# Side-chain substitutions in a minibinder against an SRPBCC family protein

A helix-borne tryptophan is the most distinctive residue of the site examined here, on an SRPBCC family protein from a Chloroflexota bacterium. The binder has 63 residues. All structures and binding outcomes below are model predictions, and none has been measured.

Target sequence: MTKTKFDHITVQNDIHIHASPKSALATLSSPREYPLFLPSQISDFFPSGDGFSCKLSLPLLTETFSLTRTASDNFPVQYTATDQSRLRTLSWELTPESEREIHVRLVITIKKPRGILKTILEPLVLPVHLTQMARDTLWGLKQLLEN

Starting binder: LKEIKKYIKYLIRQVPKDLQDAINFYRRNDDYSREDRRRRIREAYYEYIKYYIKLKALLRLLD

Modelled complex:
Amino acid sequence: MTKTKFDHITVQNDIHIHASPKSALATLSSPREYPLFLPSQISDFFPSGDGFSCKLSLPLLTETFSLTRTASDNFPVQYTATDQSRLRTLSWELTPESEREIHVRLVITIKKPRGILKTILEPLVLPVHLTQMARDTLWGLKQLLEN
Amino acid sequence: LKEIKKYIKYLIRQVPKDLQDAINFYRRNDDYSREDRRRRIREAYYEYIKYYIKLKALLRLLD
């Protein structure tokens, strides 16, 4: 589902994973684990403290972003921007379904563009490709946690 | 203007692959019920058809 607010675009998707809530929390709370499952639209990974930075490459949006984890030890696991990039938040929600079955939802928020040319194309194009990136990320996470 | 139209044409050409990738994501996830999987695939069809139609409409307006 894609939502647009004032100056933000929000997308989300979800997946079922055969893994424990504990292993999912450990992975998603550890920035150093992210290169093991991030999709090809995200590159140039560099860990930094409780966060990381990367390059985002989508149609109409190429930028470097930096995120840091909030100080929570539980779901939802949230990363928020530490720079002026358009990528603002990356948030993970988990619902345990059994001891080895979880439902994971990824929510991504970005700022809307500035500039006339992008204002016409981006609302049409970017949510589709951001949602595709969310699916690819969730699939990568499933493969990592189910190994 | 010519470059924008060229880029829109490129995006239109990619829609079938982008749709197939979305469908494969839902098919490969064995944990969905058959009804949930069917619904999610149907929603993907609608999303990509709308995207395709809007891209074609925008291209026509730029003529």

The target's Trp139 lies near Arg135 and Leu138, with a hydrophobic stretch (Leu121, Leu124, Val125, Val128) on one side and a strand (Asn13 to His16) on the other. The binder covers these with two helices and their connecting loop. Each candidate is made from, and compared with, the incumbent, the best design so far.

## Asp18Tyr

Asp18Tyr in the binder greatly weakens predicted binding. In helix 1, Asp18 only grazes target His129 and Gln132. The tyrosine packs against His129, but binder Ile8, Asn29 and Leu55 lose contacts, suggesting that the ring unsettles the wider fit.

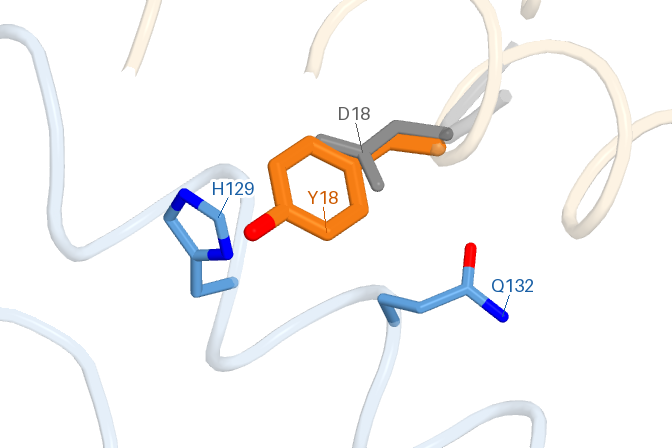
Asp18Tyr beside target His129 and Gln132, with the old side chain gray, the new one orange and target residues blue. Here and below, any dashes link polar atoms that lie close in one sampled model; a bond that most other predictions lack is treated as absent in the text.

## Asp21Arg

Introducing Asp21Arg raises the binder's predicted affinity. Asp21, in helix 1, hardly reaches target Gln132, whereas arginine lies against it and forms a salt bridge with target Asp136. The added reach and complementary charge probably outweigh contacts lost by binder Tyr48 and Leu55. This candidate becomes the incumbent.

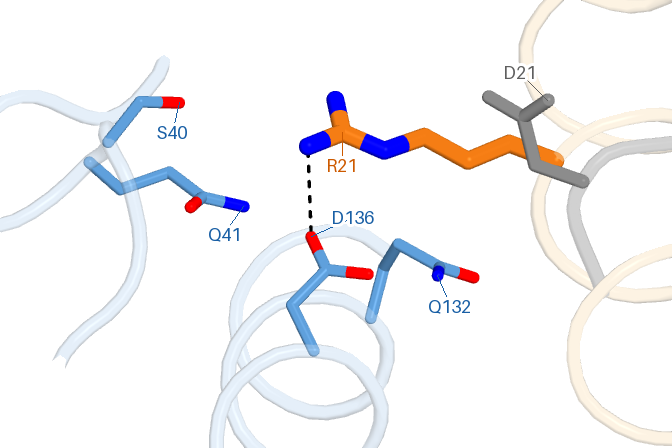
Asp21Arg with target Ser40, Gln41, Gln132 and Asp136.

## Tyr51Phe

Predicted affinity with Tyr51Phe is severely compromised. Either ring, on helix 2, packs against target Leu124, Val125 and Val128, but phenylalanine cannot keep the hydrogen bond to target His129. The missing hydroxyl is the likely cause, and a regained bond from binder Tyr48 to target Arg135 does not compensate.

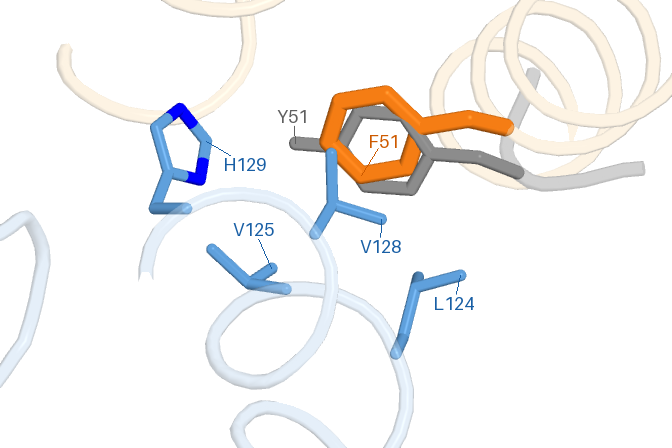
Tyr51Phe with target Leu124, Val125, Val128 and His129.

## Phe25Val + Asp31Tyr

In the Phe25Val + Asp31Tyr variant, the modelled interaction is much weaker. Phe25, in helix 1, nestles among target Ile15, Arg135, Leu138 and Trp139, of which valine reaches only Arg135. In the loop, Tyr31 still touches target His16 and His18 but lacks the aspartate's hydrogen bond to His18 and salt bridge with Lys142. Either substitution could be responsible.

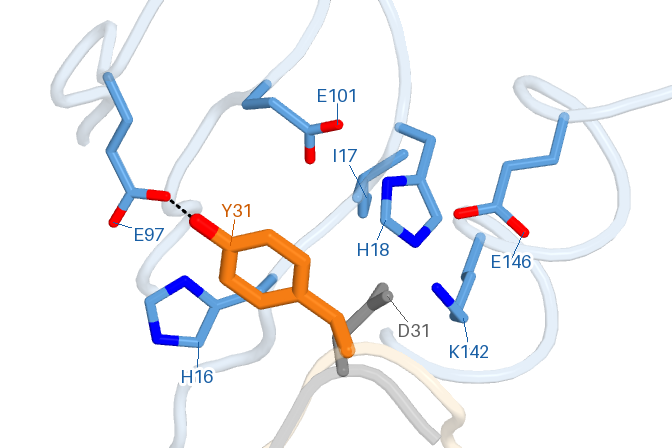
Asp31Tyr with target residues including His16, His18 and Lys142.

## Tyr32Gln

The Tyr32Gln binder is expected to grip the target about as tightly as the incumbent. The loop tyrosine rests on target His16 and hydrogen-bonds to the backbone of target Asp14, while glutamine makes no lasting contact. Those interactions appear dispensable, and the incumbent stays.

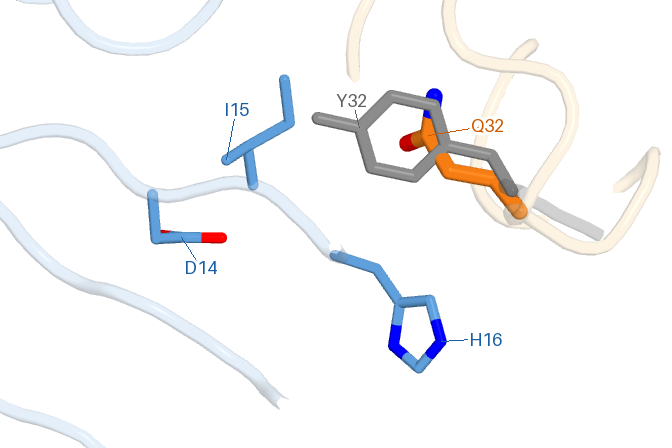
Tyr32Gln with target Asp14, Ile15 and His16.

## Phe25Tyr

Phe25Tyr is predicted to roughly preserve affinity. The ring keeps target Ile15, Arg135 and Trp139, leaves Leu138 and adds a hydrogen bond to the Asp14 backbone. Binder Asn29 and Tyr32 lose contacts with that strand, which may offset the new bond. Phenylalanine is retained.

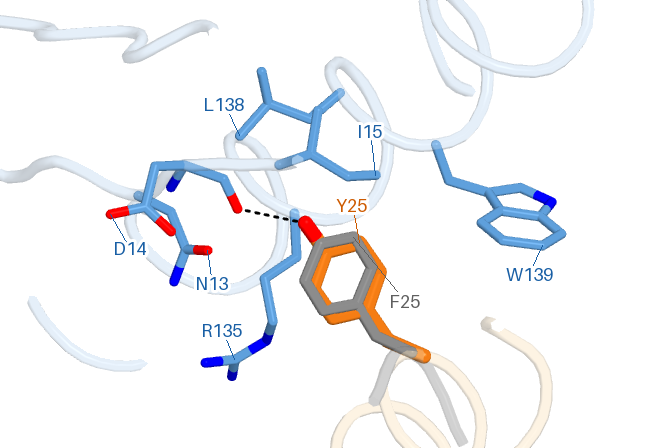
Phe25Tyr with target residues including Asp14, Ile15, Arg135, Leu138 and Trp139.

## Ile4Val

Ile4Val leaves predicted binding essentially as it is and is not adopted. Both side chains, near the start of helix 1, pack against target Leu117, so the extra carbon of isoleucine seems unimportant.

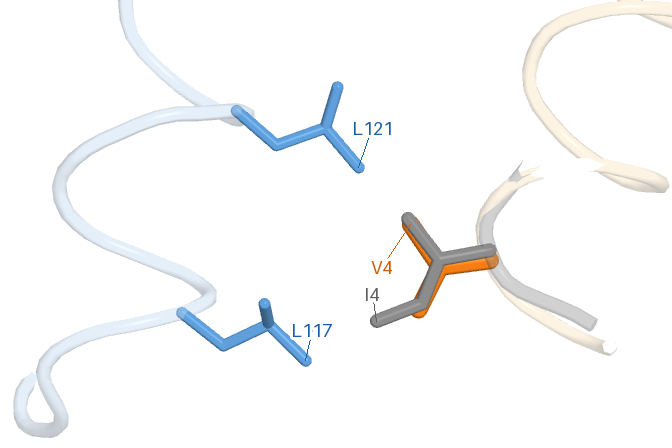
Ile4Val with target Leu117 and Leu121.

## Ala22Leu

Introducing Ala22Leu sharply lowers predicted affinity. Ala22, in helix 1, lies close enough to target Gln132 for a backbone hydrogen bond. Leucine instead presses on target Arg135, while binder Phe25 loses target Leu138 and binder Tyr26 loses target Asn13 and Arg135. The added bulk probably displaces these neighbours.

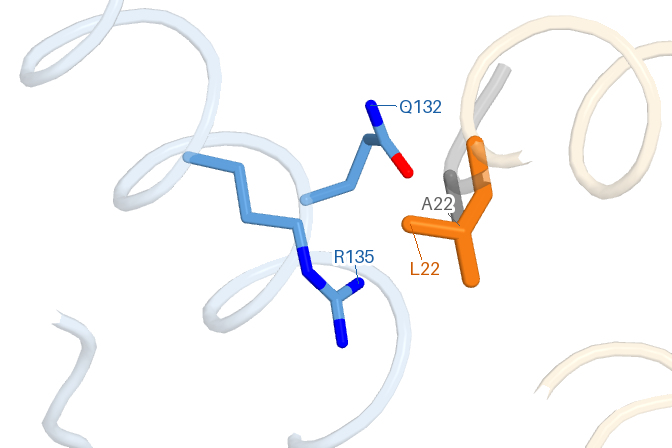
Ala22Leu with target Gln132 and Arg135.

## Arg40Lys + Tyr51Phe

Computed affinity for Arg40Lys + Tyr51Phe is heavily compromised. In helix 2, lysine fails to maintain the arginine's salt bridge with target Asp14, and Phe51 again lacks the bond to target His129. Tyr51Phe alone produces a large loss, so the cost of Arg40Lys is unresolved.

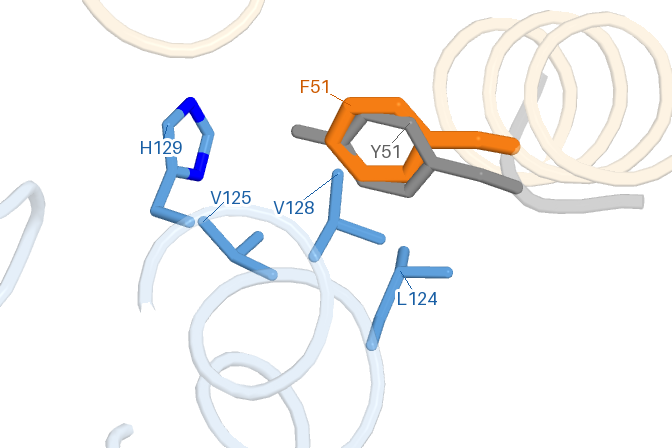
Tyr51Phe, from the paired candidate, with target Leu124, Val125, Val128 and His129.

## Asp18Met + Arg28Glu

In the Asp18Met + Arg28Glu variant, the predicted interaction is weakened. Methionine adds packing on target Val128, His129 and Gln132, and Glu28, in helix 1, touches target Trp139 as arginine did. Binder Ala22 and Tyr48 gain contacts, but binder Ile4 and Ile8 lose theirs. Bulk at position 18 may again shift the helix, although the charge reversal could also contribute.

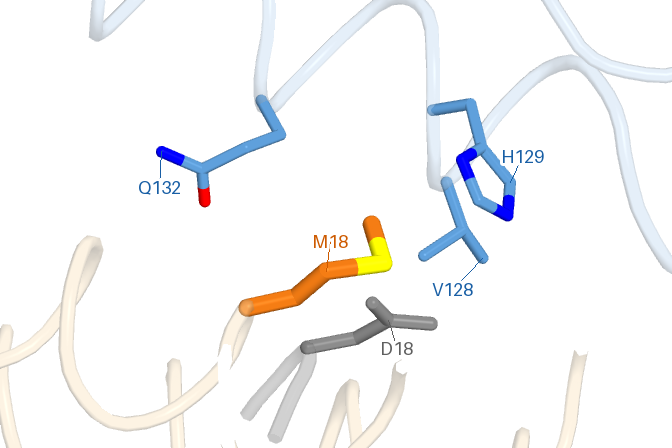
Asp18Met with target Val128, His129 and Gln132.

## Ala22Tyr

The Ala22Tyr binder is expected to grip far less tightly. The model cannot place it reliably, so no new contacts can be described. Taken with the leucine result, this suggests little room where the alanine approaches target Gln132.

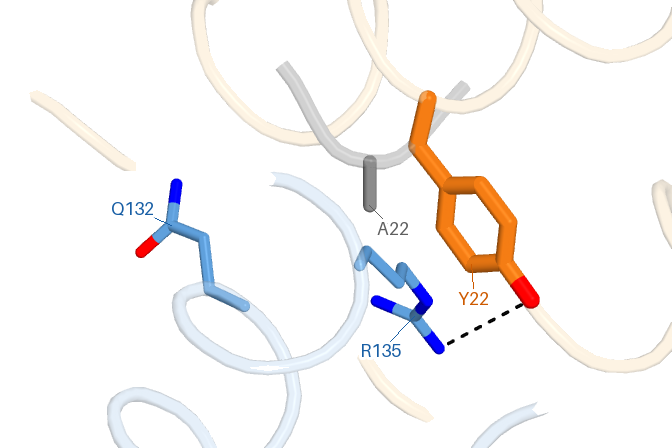
Ala22Tyr with target Gln132 and Arg135.

## Ile8Leu

Ile8Leu is predicted to leave affinity near that of the incumbent, which stays. Isoleucine, in helix 1, packs against target Leu121, while leucine merely brushes it. Close packing here appears unnecessary.

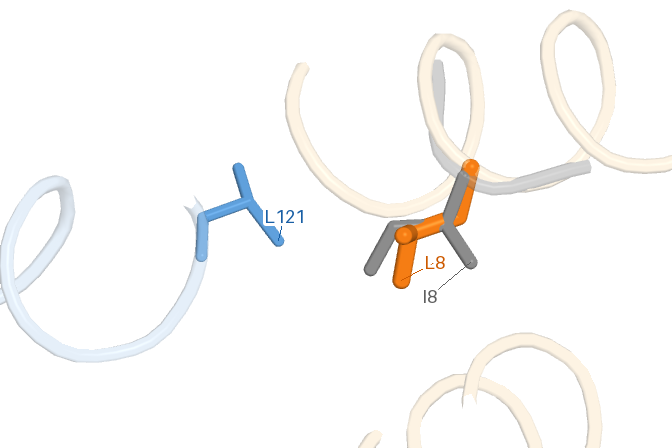
Ile8Leu with target Leu121.

## Leu11Glu

Leu11Glu makes little difference to predicted binding and is not kept. This helix 1 position trades packing on target Val125 for a hydrogen bond to target His129, and binder Tyr7 gains hydrophobic contacts. Binder Tyr51 loses its own bond to His129. Glutamate may stand in as the histidine's partner, which would explain why the loss is tolerated here.

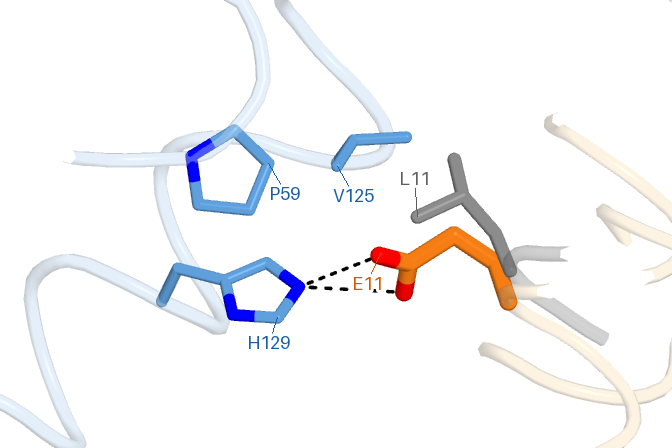
Leu11Glu with target Pro59, Val125 and His129.

## Tyr51Phe + Lys54Glu

Introducing Tyr51Phe + Lys54Glu greatly lowers predicted affinity. Glu54, in helix 2, lies against target Leu124 as lysine did, and the bond from position 51 to target His129 is again absent. Tyr51Phe could account for the whole result, and the charge reversal provides no rescue.

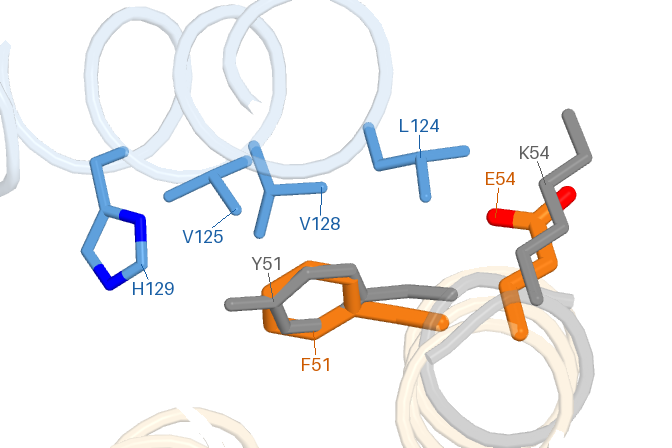
Tyr51Phe + Lys54Glu with target Leu124, Val125, Val128 and His129.

## Tyr7Phe + Asn29Asp

Predicted affinity for Tyr7Phe + Asn29Asp is improved. In helix 1, Tyr7 touches only target Leu60, whereas the less polar phenylalanine also reaches Pro59 and Leu121. In the loop, Asn29 packs on target Ile15 and Lys142. Aspartate keeps Ile15 and hydrogen-bonds to both the backbone and side chain of target His16, despite the like charge of nearby target Asp14.

Binder Tyr32 now bonds to target Asp14 and His103, binder Tyr48 regains its bond to target Arg135, and binder Asp31 loses its salt bridge with target Lys142. Better hydrophobic packing and firmer loop anchoring are both plausible causes, but neither substitution is tested alone. Both pass into the new incumbent.

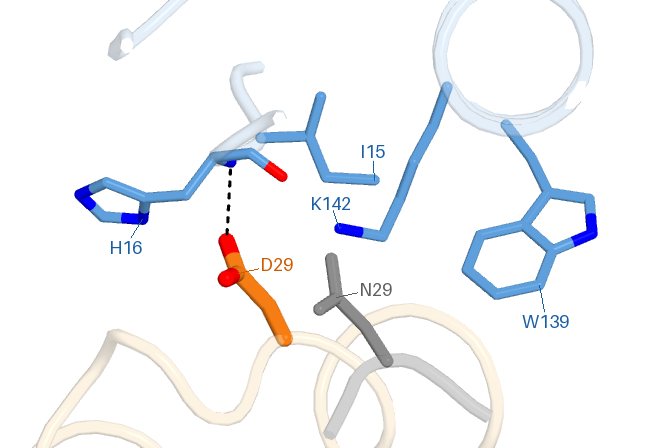
Asn29Asp with target Ile15, His16, Trp139 and Lys142.

## Tyr32Trp + Tyr45Arg

In the Tyr32Trp + Tyr45Arg variant, the modelled interaction is roughly preserved. Tryptophan still rests on target His16 but drops the hydrogen bonds to target Asp14 and His103, so position 32 again appears permissive. Position 45, in helix 2, has no persistent target contact with either side chain. The pair is not adopted.

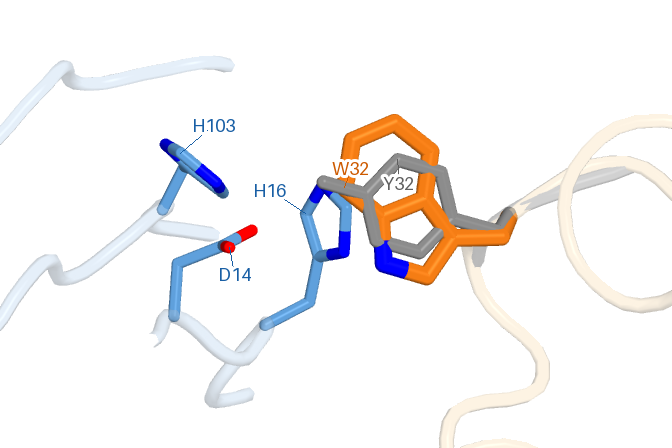
Tyr32Trp with target Asp14, His16 and His103.

## Asp18Tyr with Arg21, Phe7 and Asp29 in place

The Asp18Tyr form of the current incumbent is expected to grip much less tightly. No dependable bound arrangement emerges, so contacts cannot explain the loss, although it agrees with the earlier suggestion of crowding near target His129 and Gln132.

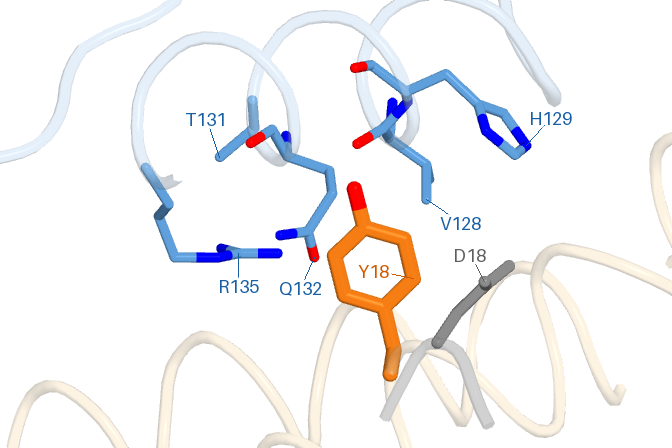
Asp18Tyr laid onto the earlier design's pose, with target residues including Val128, His129 and Gln132.

## Asp18Tyr + Tyr32Trp

Asp18Tyr + Tyr32Trp is predicted to reduce affinity greatly, and the binder's placement is again uncertain. Asp18Tyr is the likely cause, since it has this effect alone, whereas Tyr32Trp is tolerated alongside Tyr45Arg.

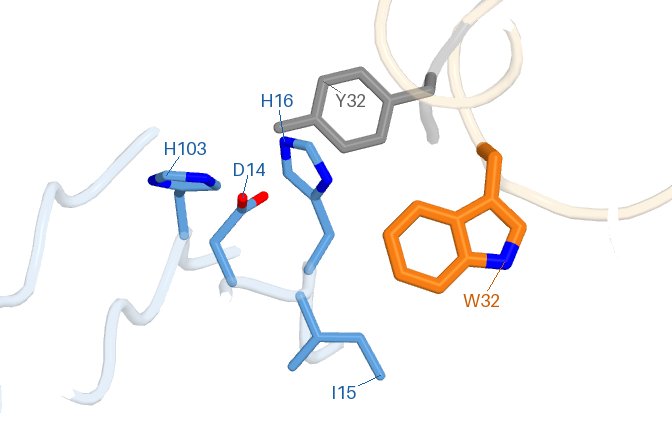
Tyr32Trp laid onto the earlier design's pose, with target Asp14, Ile15, His16 and His103.

## Asp36Glu

Asp36Glu leaves predicted binding about the same and is not kept. Neither side chain at this helix 2 position makes sustained contact with the target, consistent with a neutral exchange.

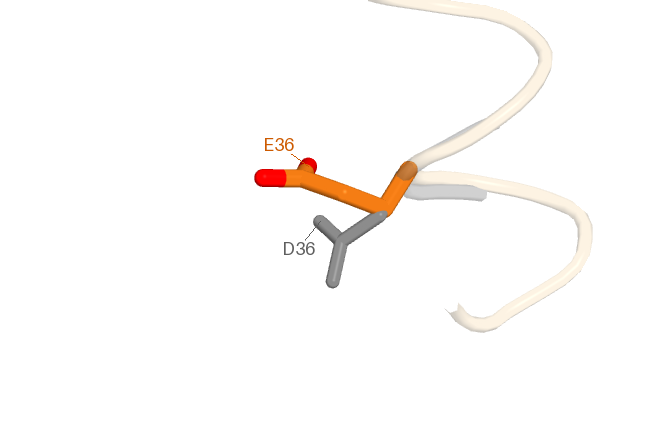
Asp36Glu, with no target residue close enough to be drawn.

## Final design and target preferences

The best design carries Tyr7Phe + Asp21Arg + Asn29Asp. It is predicted to bind far better than the starting binder, with a confidently modelled interface.

Final binder: LKEIKKFIKYLIRQVPKDLQRAINFYRRDDDYSREDRRRRIREAYYEYIKYYIKLKALLRLLD

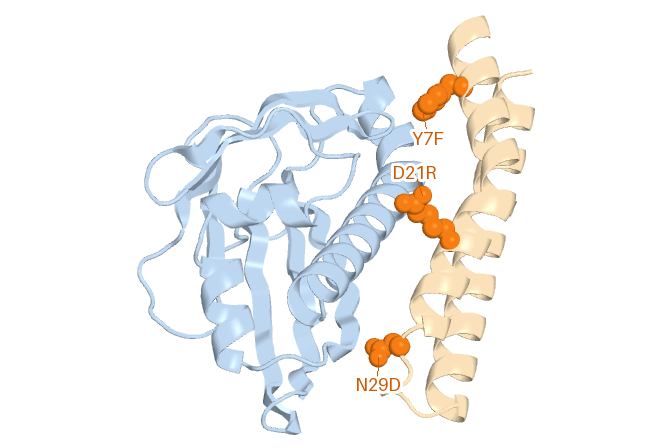
The final complex, with the target pale blue, the binder pale orange and side chains that differ from the start as orange spheres.

The predictions favor a long, positive side chain at binder position 21, facing target Asp136, and tyrosine at 51, which combines packing on the hydrophobic stretch with a hydrogen bond to target His129. At 25, either phenylalanine or tyrosine suits the surface around target Trp139. Phe7 against target Pro59, Leu60 and Leu121 and Asp29 against target His16 are favored as a pair. Binder Tyr26, Asp31, Arg40 and Tyr48 supply further polar contacts, although their individual value is untested.

Binder positions 4, 8, 11, 32, 36 and 45 tolerate the substitutions tried. The predictions disfavor bulky side chains at 18 and 22, near target Gln132, removal of the Tyr51 hydroxyl, and the combination Phe25Val + Asp31Tyr. In these models, extra packing by one side chain does not help when it comes at the expense of the surrounding fit.